User: The surface to cover belongs to the Crinkler effector protein N-terminal domain-containing protein from Glomeraceae, and the binder is a 70-residue minibinder. The starting sequences are these.
Target: MSNIAPTGALWCIIRENRSIFKITIGADNDLIDLRNVIKNVKPNYFANVDADELILWRTNVASNILRNKETAIEPYLNEKLEDPADTVGNTFQNVVGNNIRVIVGVPVTDFS
Starting binder: SLFDKLSKKEQIKVLARGTMAFVEKNKGSMSRDDAVDLVEFVYKANPDVFDGNEQAKGQITYAVLRVLDQ

Folding the sequences together gives this model.
């Protein structure tokens, strides 16, 4: 196992409500596993969304920036994670501290 | 009332559309925190409609913030 170590805390934020949460996942897990772990940590919020319907973006931003709701989140939605076969270890490098590394969205509801 | 005869899903849509319309009409005088607070108020004022549905609250919050950004 390499010292590229997403074992331990990987900090996530929900795009829609800015809820911040921590997951534990191994470097050898793939992005399918990541989606399943995220859904399992927030099972009530994601109850009606299949894990493969989660939209994930990679980021690296201090949590206090995104905790501030006056900060628009859209500028951080530029590295969508699309290949389910990638590993967590290859996707998230130099994971130290508590920066937000994953933004999680669900398909947008059209209220119109 | 006609509102009470709607499904919860449709009731949520009505409340969401009303909230979005209010934000659109007032967007020159509202901050993003104001819009988030308004959604929280609507959510808490309608517990029978939302029934703890945090995802619906989140979806409405995201929608009103997009209204402000336009």
């Amino acid at each position: 196992m390499s010292n590229i170590a997403p074992t331990g805390a990987l900090w996530c934020i929900i795009r829609e409500n800015r809820s911040i949460f921590k997951i534990t996942i191994g470097a050898d897990n793939d992005l399918i596993d990541l989606r399943n772990v995220i859904k399992n940590v927030k099972p009530n919020y994601f109850a009606n969304v299949d894990a493969d319907e989660l939209i994930l973006w990679r980021t690296n931003v201090a949590s206090n920036i995104l905790r501030n709701k006056e900060t628009a989140i859209e500028p951080y939605l530029n590295e969508k994670l699309e290949d389910p076969a990638d590993t967590v270890g290859n996707t998230f490098q130099n994971v130290v501290g508590n920066n937000i590394r994953v933004i999680v969205g669900v398909p947008v509801t059209d209220f119109s | 009332s006609l509102f009470d005869k709607l499904s919860k899903k449709e009731q949520i849509k009505v409340l969401a559309r009303g909230t979005m319309a209010f934000v659109e009409k007032n967007k020159g005088s509202m901050s993003r925190d104001d819009a988030v607070d308004l959604v929280e108020f609507v959510y808490k004022a309608n517990p029978d409609v939302f029934d703890g549905n945090e995802q619906a609250k989140g979806q409405i919050t995201y929608a009103v913030l997009r209204v402000l950004d336009q």
What does the binder meet on the target?

Reply: Mostly loops. One stretch runs from Arg15 to Asn17, another from Lys69 to Ile73, and a third from Val106 to Ser112, with Tyr45 at one edge and helical Glu74 at another. The surface mixes greasy side chains, such as Phe111 and Val108, with charged ones: Arg15, Arg18 and Lys69 are positive, while Glu16, Glu70 and Glu74 are negative. The binder's helix 1 leans on Phe111, the start of its helix 2 faces Lys69 and Glu70, and its helix 3 spans Tyr45, Phe111 and Glu74. The structures are modelled, and every verdict on binding comes from a computed interface score, not from a measurement.

User: Trial 1 is a single replacement in helix 3, Ala63 to Val. What does Ala63 do, and how does Val fare?

Reply: The binder's Ala63 rests against the target's Phe111. The replacement brings no real predicted change, so the starting design stays the current lead. Val63 still rests against Phe111. Both side chains are small and nonpolar, which probably explains why the swap matters so little.

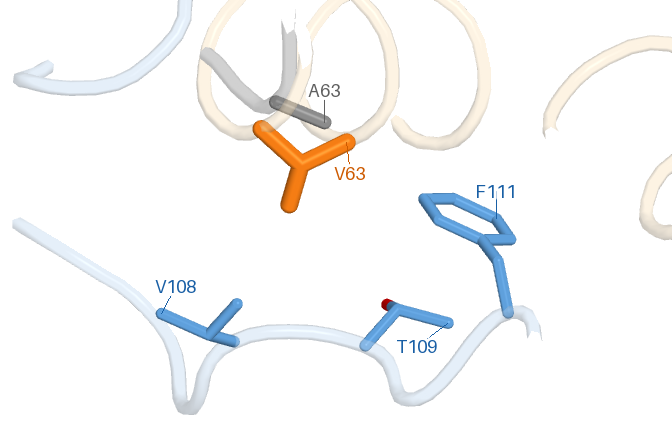
Ala63 to Val on the binder, with the old side chain gray, the new one orange, and the target's Val108, Thr109 and Phe111 blue. In every panel, a dashed line is a polar contact in that particular model; a bond that most other predictions lack is treated as absent in the text.

User: Trial 2 makes two replacements in helix 3, Gln55 to Trp and Gly58 to Tyr. What happens there?

Reply: In the current lead, Gln55 lies along the target's Tyr45 and its side chain hydrogen-bonds to that residue's backbone. Gly58 only grazes Glu16, Asn17 and Tyr45. The pair brings a predicted loss and is dropped. The model finds no placement it trusts, so the new contacts can't be read. Two large aromatic side chains may be too bulky here, but the trial can't say which one does the harm.

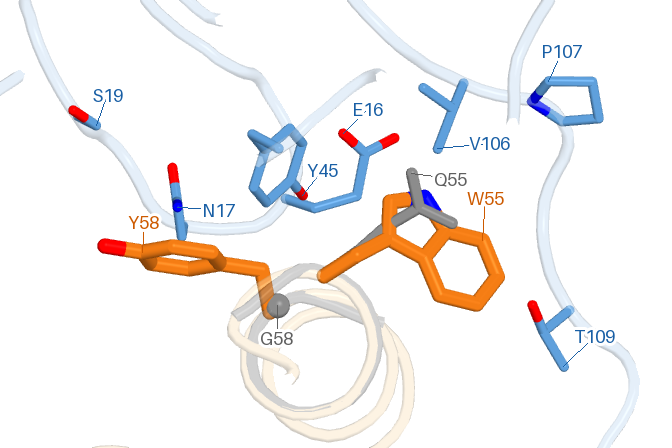
Gln55 to Trp and Gly58 to Tyr, laid onto the earlier design's pose, near the target's Glu16, Asn17, Tyr45 and Val106.

User: Trial 3 pairs Lys13 to Leu in helix 1 with Gln59 to Glu in helix 3. What is at stake?

Reply: Lys13 has only light contact with the target's Asp110 and Phe111. Gln59 is busier: its side chain hydrogen-bonds to Thr109 and to the backbones of Pro107 and Thr109, and it touches Val108 and Phe111 as well. The result is a predicted loss, and the current lead stands. With no reliable pose, the contacts give no explanation. Glu59 does add a negative charge where a neutral side chain was bonding well, a plausible cost, but Leu13 could share the blame.

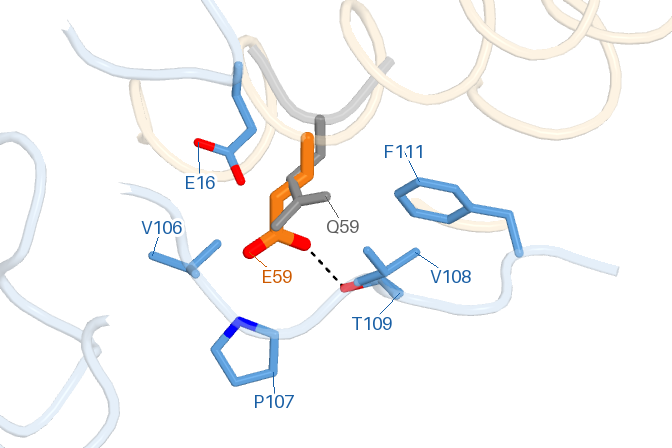
Gln59 to Glu on the binder, with the target's Val106, Pro107, Val108, Thr109 and Phe111.

User: Trial 4 joins Ala16 to Val in helix 1 with Asp33 to Asn in helix 2. What do the old residues contribute?

Reply: Ala16 sits on the target's Phe111. Asp33 bonds to Glu70 through its own backbone, yet its negative side chain lies close to Glu70's negative charge. The pair gives a predicted loss and isn't kept. Again the modelled pose is too uncertain to read. Asn33 removes a like-charge clash, so the loss isn't obvious from the old contacts, and the two replacements can't be separated.

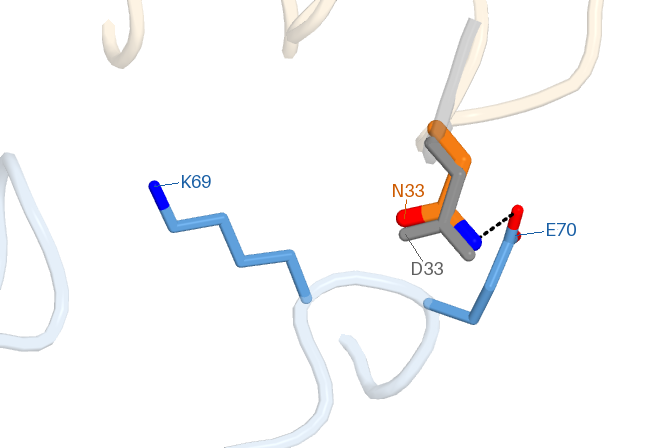
Asp33 to Asn on the binder, beside the target's Lys69 and Glu70.

User: Trial 5 replaces only Asp33, this time with Ser. How does that compare?

Reply: The starting point is the same: a backbone hydrogen bond to Glu70, with two negative charges close together. Ser brings a predicted gain, and the design carrying it becomes the current lead. Ser33 keeps the backbone bond, adds one from its side chain to Glu70, and touches Lys69. The binder's Asp37 also forms a salt bridge with Lys69, while Arg32 gives up its bond to Lys69's backbone. A small, neutral side chain probably suits Glu70 better than a negative one. Trial 4 leaves a doubt, since Asn is neutral too, though it came with Val16.

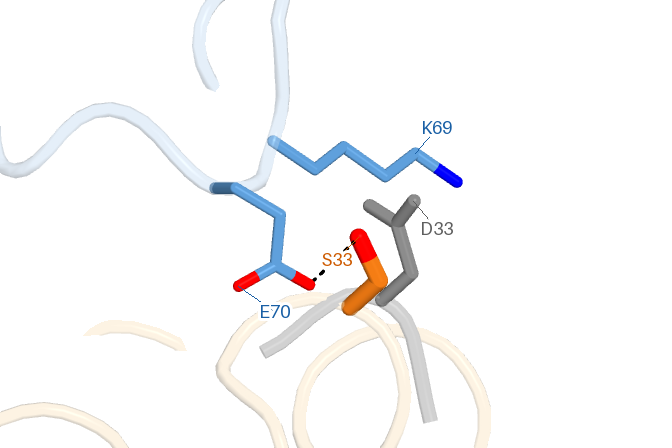
Asp33 to Ser on the binder, beside the target's Lys69 and Glu70.

User: With Ser33 in place, trial 6 makes two arginines aromatic: Arg17 to Tyr and Arg32 to Trp. What do they hold?

Reply: Arg17, in helix 1, hydrogen-bonds through its side chain to the backbone of the target's Phe111. Arg32, at the start of helix 2, lies against Glu70 and Ala72 and bonds to Glu70 through its own backbone, although the target's Arg18 is a like charge nearby. The outcome is a large predicted loss, so both arginines stay. No dependable pose emerges. Losing two positive charges, one of them beside Glu70, is a likely cost, but the shares are unknown.

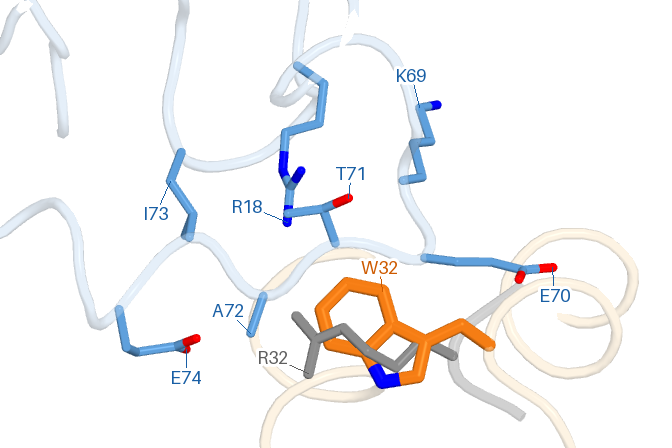
Arg32 to Trp on the binder, near the target's Arg18, Lys69, Glu70 and Ala72.

User: Trial 7 puts charges into helix 3, with Gln55 to Arg and Tyr62 to Glu. What do they displace?

Reply: Gln55 has its contact and hydrogen bond at Tyr45. Tyr62 covers the target's Arg15, Glu16 and Val108. The pair suffers a large predicted loss and is discarded. The model offers no pose firm enough to describe. Glu62 would swap a broad aromatic ring for a negative charge near Glu16, which probably hurts, though Arg55 may contribute.

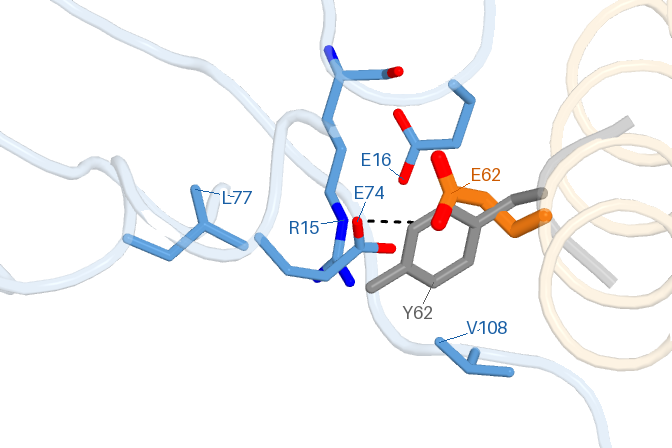
Tyr62 to Glu on the binder, near the target's Arg15, Glu16, Glu74 and Val108.

User: Trial 8 returns to position 33 and replaces Ser with Phe. What does a large ring do there?

Reply: Ser33 touches Lys69 and makes two hydrogen bonds to Glu70, one from its backbone and one from its side chain. Phe gives a predicted loss, so Ser33 remains. Phe33 keeps the backbone bond and lies against Glu70, but the side-chain bond is gone, as is the salt bridge between the binder's Asp37 and Lys69. A nonpolar ring is probably a poor partner for a charged Glu.

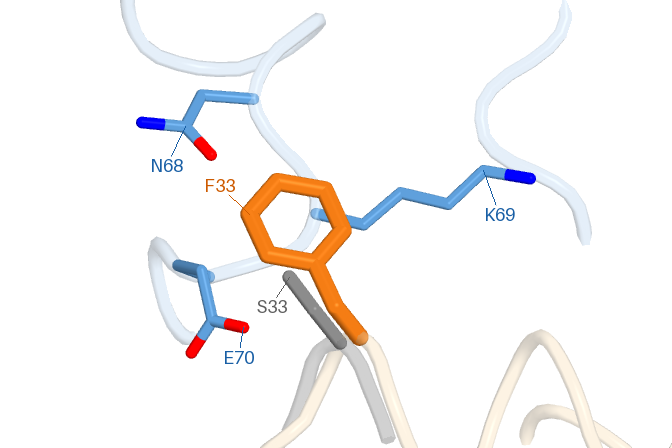
Ser33 to Phe on the binder, beside the target's Asn68, Lys69 and Glu70.

User: Trial 9 shortens a side chain in helix 3, Gln59 to Asn. Which contacts are in play?

Reply: Gln59 bonds to Thr109's side chain and to the backbones of Pro107 and Thr109, and it also touches Val108 and Phe111. Despite all that, Asn leaves the prediction about level, and the current lead doesn't change. Asn59 keeps only the bond to Thr109's side chain. Elsewhere, Arg32 gains contacts with Lys69 while Asp37 loses its salt bridge there. The shared amide chemistry may be what preserves the key bond.

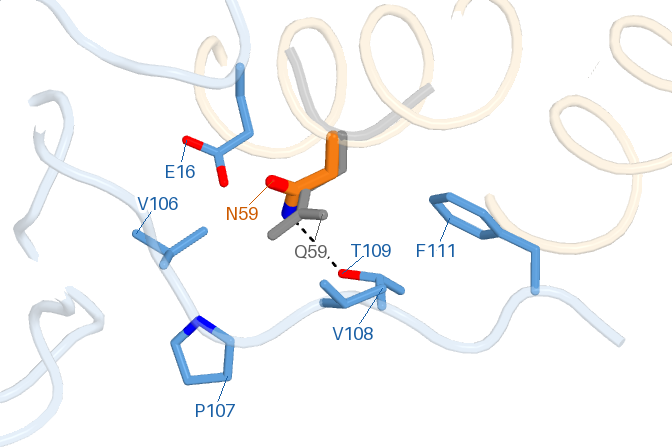
Gln59 to Asn on the binder, near the target's Pro107, Val108, Thr109 and Phe111.

User: Trial 10 combines Val36 to Ser in helix 2 with Tyr62 to Trp in helix 3. What changes?

Reply: Val36 touches the target's Lys69, and Tyr62 covers Arg15, Glu16 and Val108. Together the replacements come out even, with no clear predicted gain or loss, and neither is adopted. Ser36 has little left to do at Lys69. Trp62 holds all of Tyr62's contacts and reaches Ile73 and Glu74 too. An aromatic ring seems to be tolerated at 62, but one replacement could be masking the other.

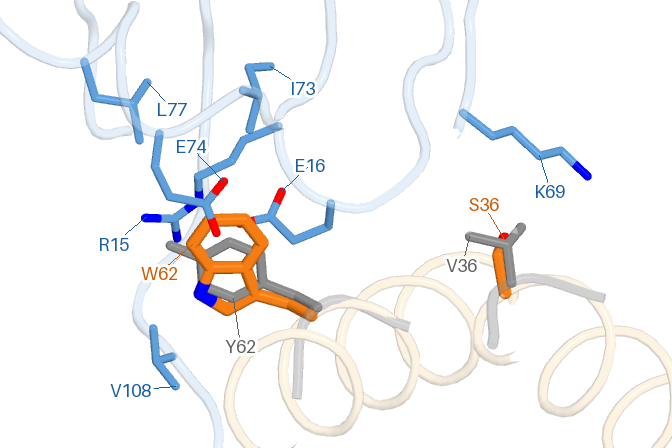
Tyr62 to Trp and Val36 to Ser on the binder, near the target's Arg15, Glu16, Lys69 and Glu74.

User: Trial 11 gives Gly58 a side chain, Asp. What can it reach?

Reply: Gly58 makes only slight contact with Glu16, Asn17 and Tyr45. The swap is predicted to be neutral, and the current lead holds. Asp58 does press against all three residues and hydrogen-bonds to Asn17 and Tyr45, but the binder's Ser31 loses its bond to Glu70, and Asp37 its salt bridge to Lys69. New bonds here are probably offset by those losses, and by a negative charge placed near Glu16.

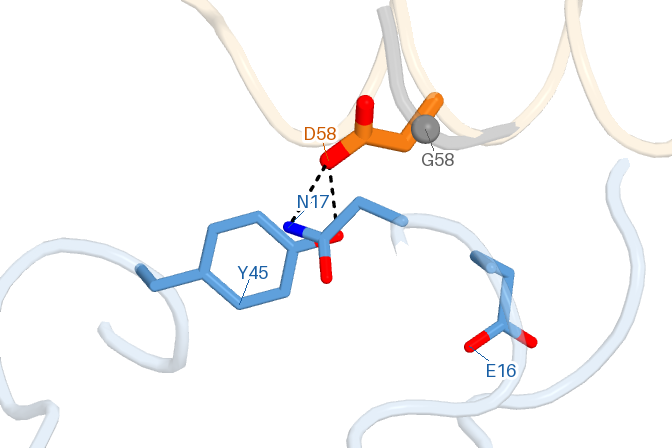
Gly58 to Asp on the binder, beside the target's Glu16, Asn17 and Tyr45.

User: Trial 12 pairs Glu54 to Thr with Tyr62 to Phe, both in helix 3. What is each one's role?

Reply: Glu54 lies against the target's Tyr45, while Tyr62 covers Arg15, Glu16 and Val108. The combination shows a predicted loss and goes no further. Thr54 mostly loses touch with Tyr45. Phe62 keeps the same three neighbors, so its listed contacts don't show what its missing hydroxyl costs, if anything. Ser31's bond to Glu70 also disappears. The smaller Thr may be part of the problem, but the pair stays unresolved.

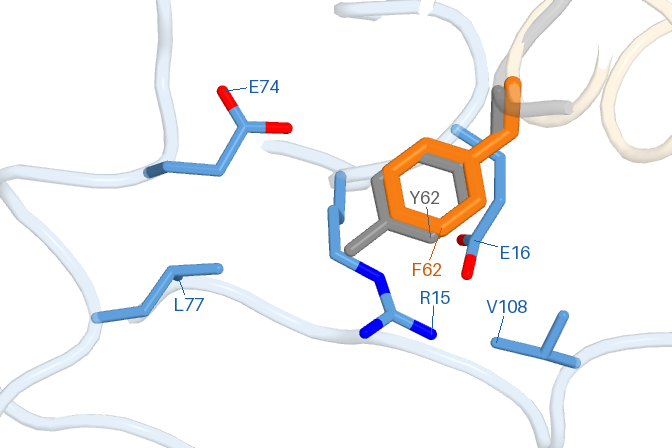
Tyr62 to Phe on the binder, near the target's Arg15, Glu16, Glu74 and Val108.

User: Trial 13 makes Gln55 to Leu and Ile60 to Val. What do those residues touch beforehand?

Reply: Gln55 contacts Tyr45 and hydrogen-bonds to its backbone, and Ile60 rests on Phe111. The pair brings a large predicted gain, so Leu55 and Val60 join Ser33 in the current lead. Leu55 gives up the hydrogen bond but meets both Tyr45 and Val106, and Val60 stays on Phe111. Tyr62 gains a hydrogen bond to Glu74, while Gln59 loses its bonds to the backbones of Pro107 and Thr109. A nonpolar side chain probably suits Tyr45 and Val106, though the trial doesn't separate Leu55 from Val60.

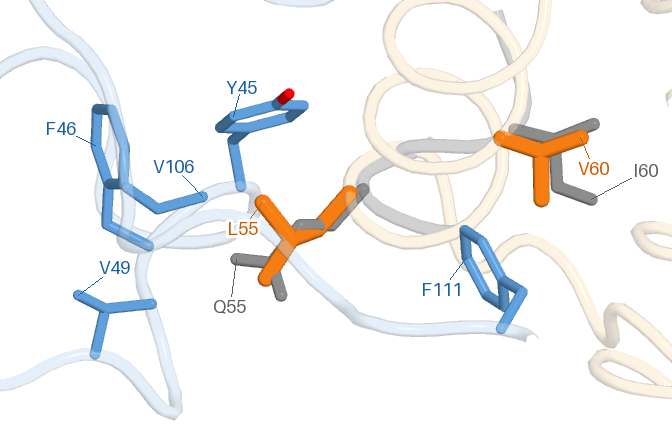
Gln55 to Leu and Ile60 to Val on the binder, near the target's Tyr45, Val106 and Phe111.

User: Trial 14 tests polar swaps, Arg32 to Glu and Leu55 to Ser. What is being exchanged?

Reply: Arg32 lies against Glu70 and Ala72, with a backbone bond to Glu70, and Leu55 covers Tyr45 and Val106. The result is a large predicted loss, and both residues are retained. The whole binder shifts. Glu32 finds a salt bridge with Lys69, but Ser55 leaves Tyr45 and Val106, and Ser31 and Ser33 lose their bonds to Glu70. Reversing the charge beside Glu70 and removing a greasy contact are both likely costs, and they can't be told apart.

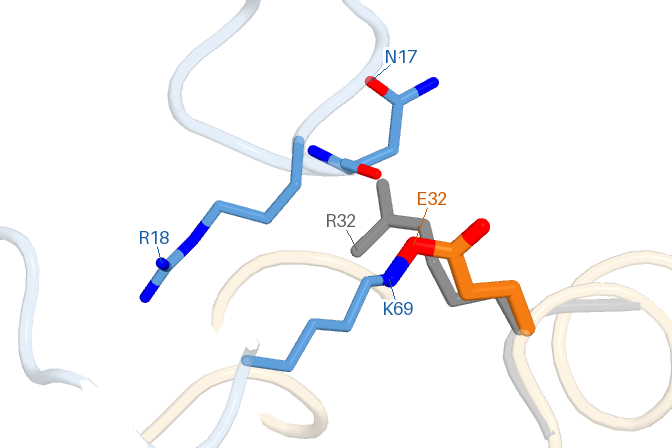
Arg32 to Glu, with the old binder laid onto the new pose, near the target's Asn17, Arg18 and Lys69.

User: Trial 15 changes Arg17 alone, to Phe. What does that isolate?

Reply: It isolates a side chain that hydrogen-bonds to the backbones of Phe111 and Ser112 and lies against Ser112. Phe causes a large predicted loss, and Arg17 stays. Phe17 merely brushes those two residues. The likely reason is simple: its side chain can't hydrogen-bond.

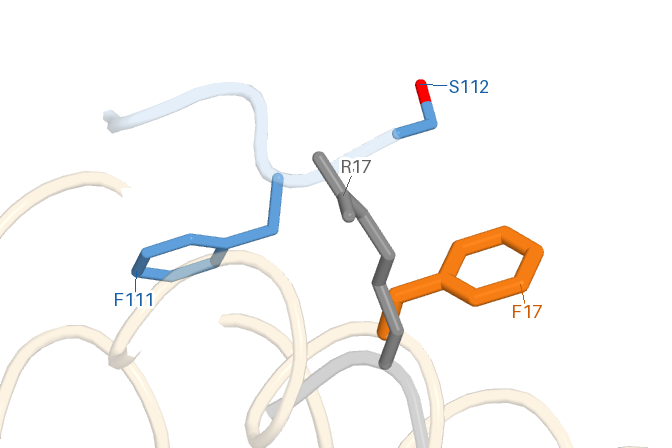
Arg17 to Phe on the binder, beside the target's Phe111 and Ser112.

User: Trial 16 joins Gly58 to Asn with Arg66 to Met, both in helix 3. How involved are these positions?

Reply: Only lightly. Gly58 skims Glu16, Asn17 and Tyr45, and Arg66 skims Glu74, Val108 and Thr109. Even so, the pair gives a large predicted loss and is rejected. Asn58 gains a hydrogen bond to Tyr45 and contact with Glu16 and Asn17, while Met66 has no lasting contact. Gln59 also leaves Phe111. Losing a positive charge near Glu74 may matter, but the contacts don't fully explain so large a drop.

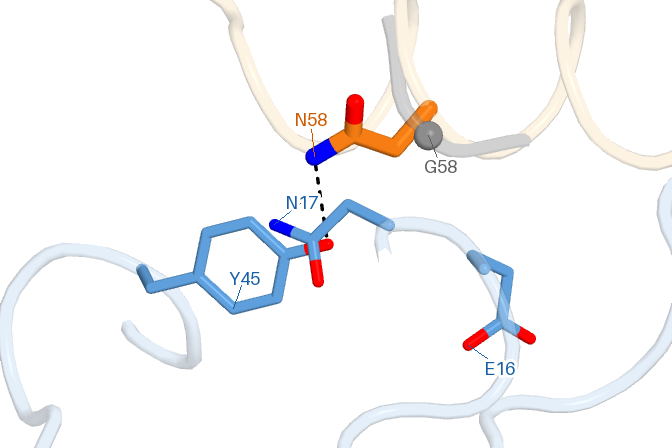
Gly58 to Asn on the binder, beside the target's Glu16, Asn17 and Tyr45.

User: Trial 17 changes Tyr43 to Ala in helix 2 and Thr61 to Gln in helix 3. Do these residues meet the target?

Reply: Hardly. Tyr43 has no lasting contact, and Thr61 just reaches Glu16. The pair brings a predicted gain, and Ala43 and Gln61 enter the current lead. Ala43 still makes no contact, and Gln61 only skims Glu16 and Asn17. The binder's Ile12 now rests on Phe111. The contacts don't account for the gain or show which replacement matters.

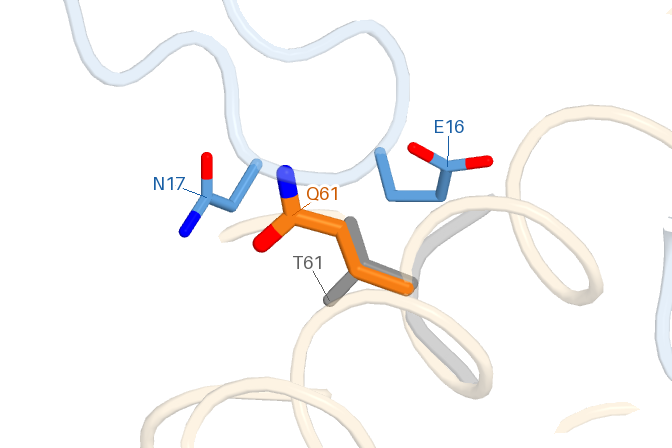
Thr61 to Gln on the binder, beside the target's Glu16 and Asn17.

User: Trial 18 replaces Tyr62 alone, with Gln. What does Tyr62 hold at this stage?

Reply: It lies over Arg15 and Glu16 and hydrogen-bonds to Glu74. Gln produces a large predicted loss, so Tyr62 stays. Gln62 has only faint contact with Arg15, Glu16 and Val108, and no bond to Glu74. Gln is polar but lacks an aromatic ring, which is probably what this spot misses.

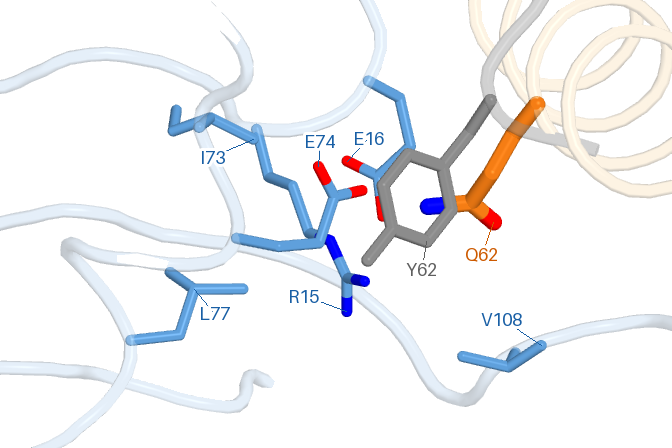
Tyr62 to Gln on the binder, near the target's Arg15, Glu16, Glu74 and Val108.

User: Trial 19 pairs Ala16 to Ile in helix 1 with Ser31 to Lys in the loop before helix 2. What do they do now?

Reply: Ala16 rests on Phe111, and Ser31 hydrogen-bonds to Glu70. The pair takes a large predicted loss, and the current lead is unchanged. Neither new side chain keeps lasting contact. Ile12 leaves Phe111, Arg17 loses its bond there, and Arg32 loses its backbone bond to Glu70. Ile may be too big for Ala16's place, but Lys31 could be equally responsible.

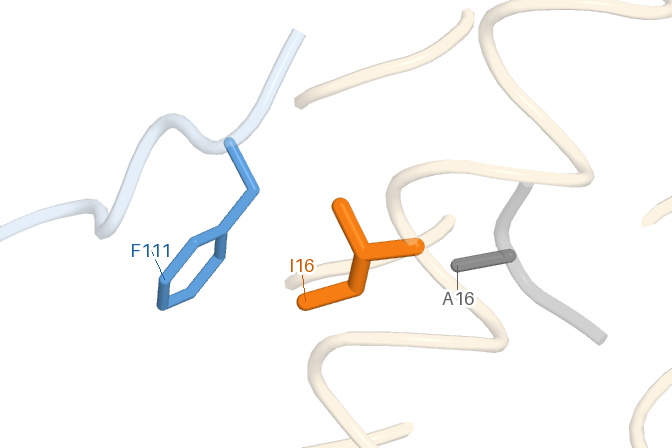
Ala16 to Ile on the binder, beside the target's Phe111.

User: Which design leads after all of these trials?

Reply: The one from trial 17. It differs from the start by Asp33 to Ser, Tyr43 to Ala, Gln55 to Leu, Ile60 to Val and Thr61 to Gln, and overall it shows a large predicted gain.
Final binder: SLFDKLSKKEQIKVLARGTMAFVEKNKGSMSRSDAVDLVEFVAKANPDVFDGNELAKGQVQYAVLRVLDQ

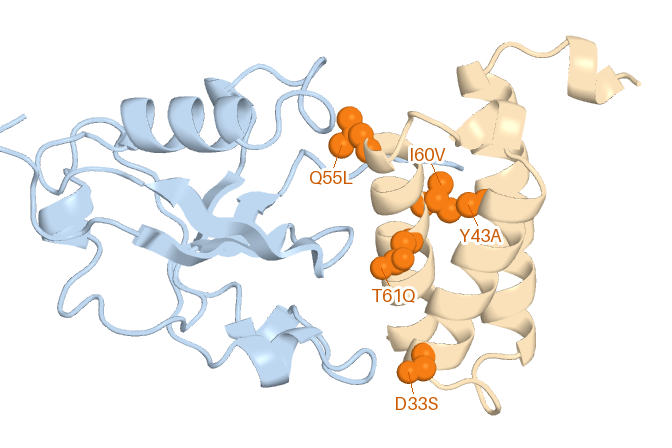
The whole final complex, with the target pale blue, the binder pale orange, and the side chains that differ from the start as orange spheres.

User: What, then, does this target want from a binder?

Reply: The predictions favor a greasy, close-fitting cover for Phe111, built from small or medium nonpolar side chains at binder positions 12, 16, 60 and 63. Val does as well as Ala at 63, but both larger residues tried at 16 sit in losing pairs, so keeping Ala there is the cautious choice. Beside this patch, Arg17 should keep its hydrogen bonds to the target's backbone; Phe alone fails there by a wide margin.

At Glu70, position 33 favors a small, neutral side chain that can hydrogen-bond. Ser beats both Asp and Phe in single replacements, while Asn remains unclear. Arg32 looks worth keeping, though both trials that replace it also change another residue.

Position 62 calls for an aromatic ring over Arg15 and Glu16. Gln alone loses heavily, Glu loses in a pair, and Trp holds level in one. Tyr can also bond to Glu74. Position 55 appears to favor a medium nonpolar side chain against Tyr45 and Val106: Leu comes with the largest gain, while Trp, Arg and Ser all come with losses, every one of them in a pair. At 59, Gln or Asn can serve Thr109, and Glu is doubtful.

What to avoid is extra negative charge near Glu16, Glu70 or Glu74, and bulk where the fit is already close. Contacts added at Gly58 bring no predicted gain in any trial, so more contact isn't automatically better.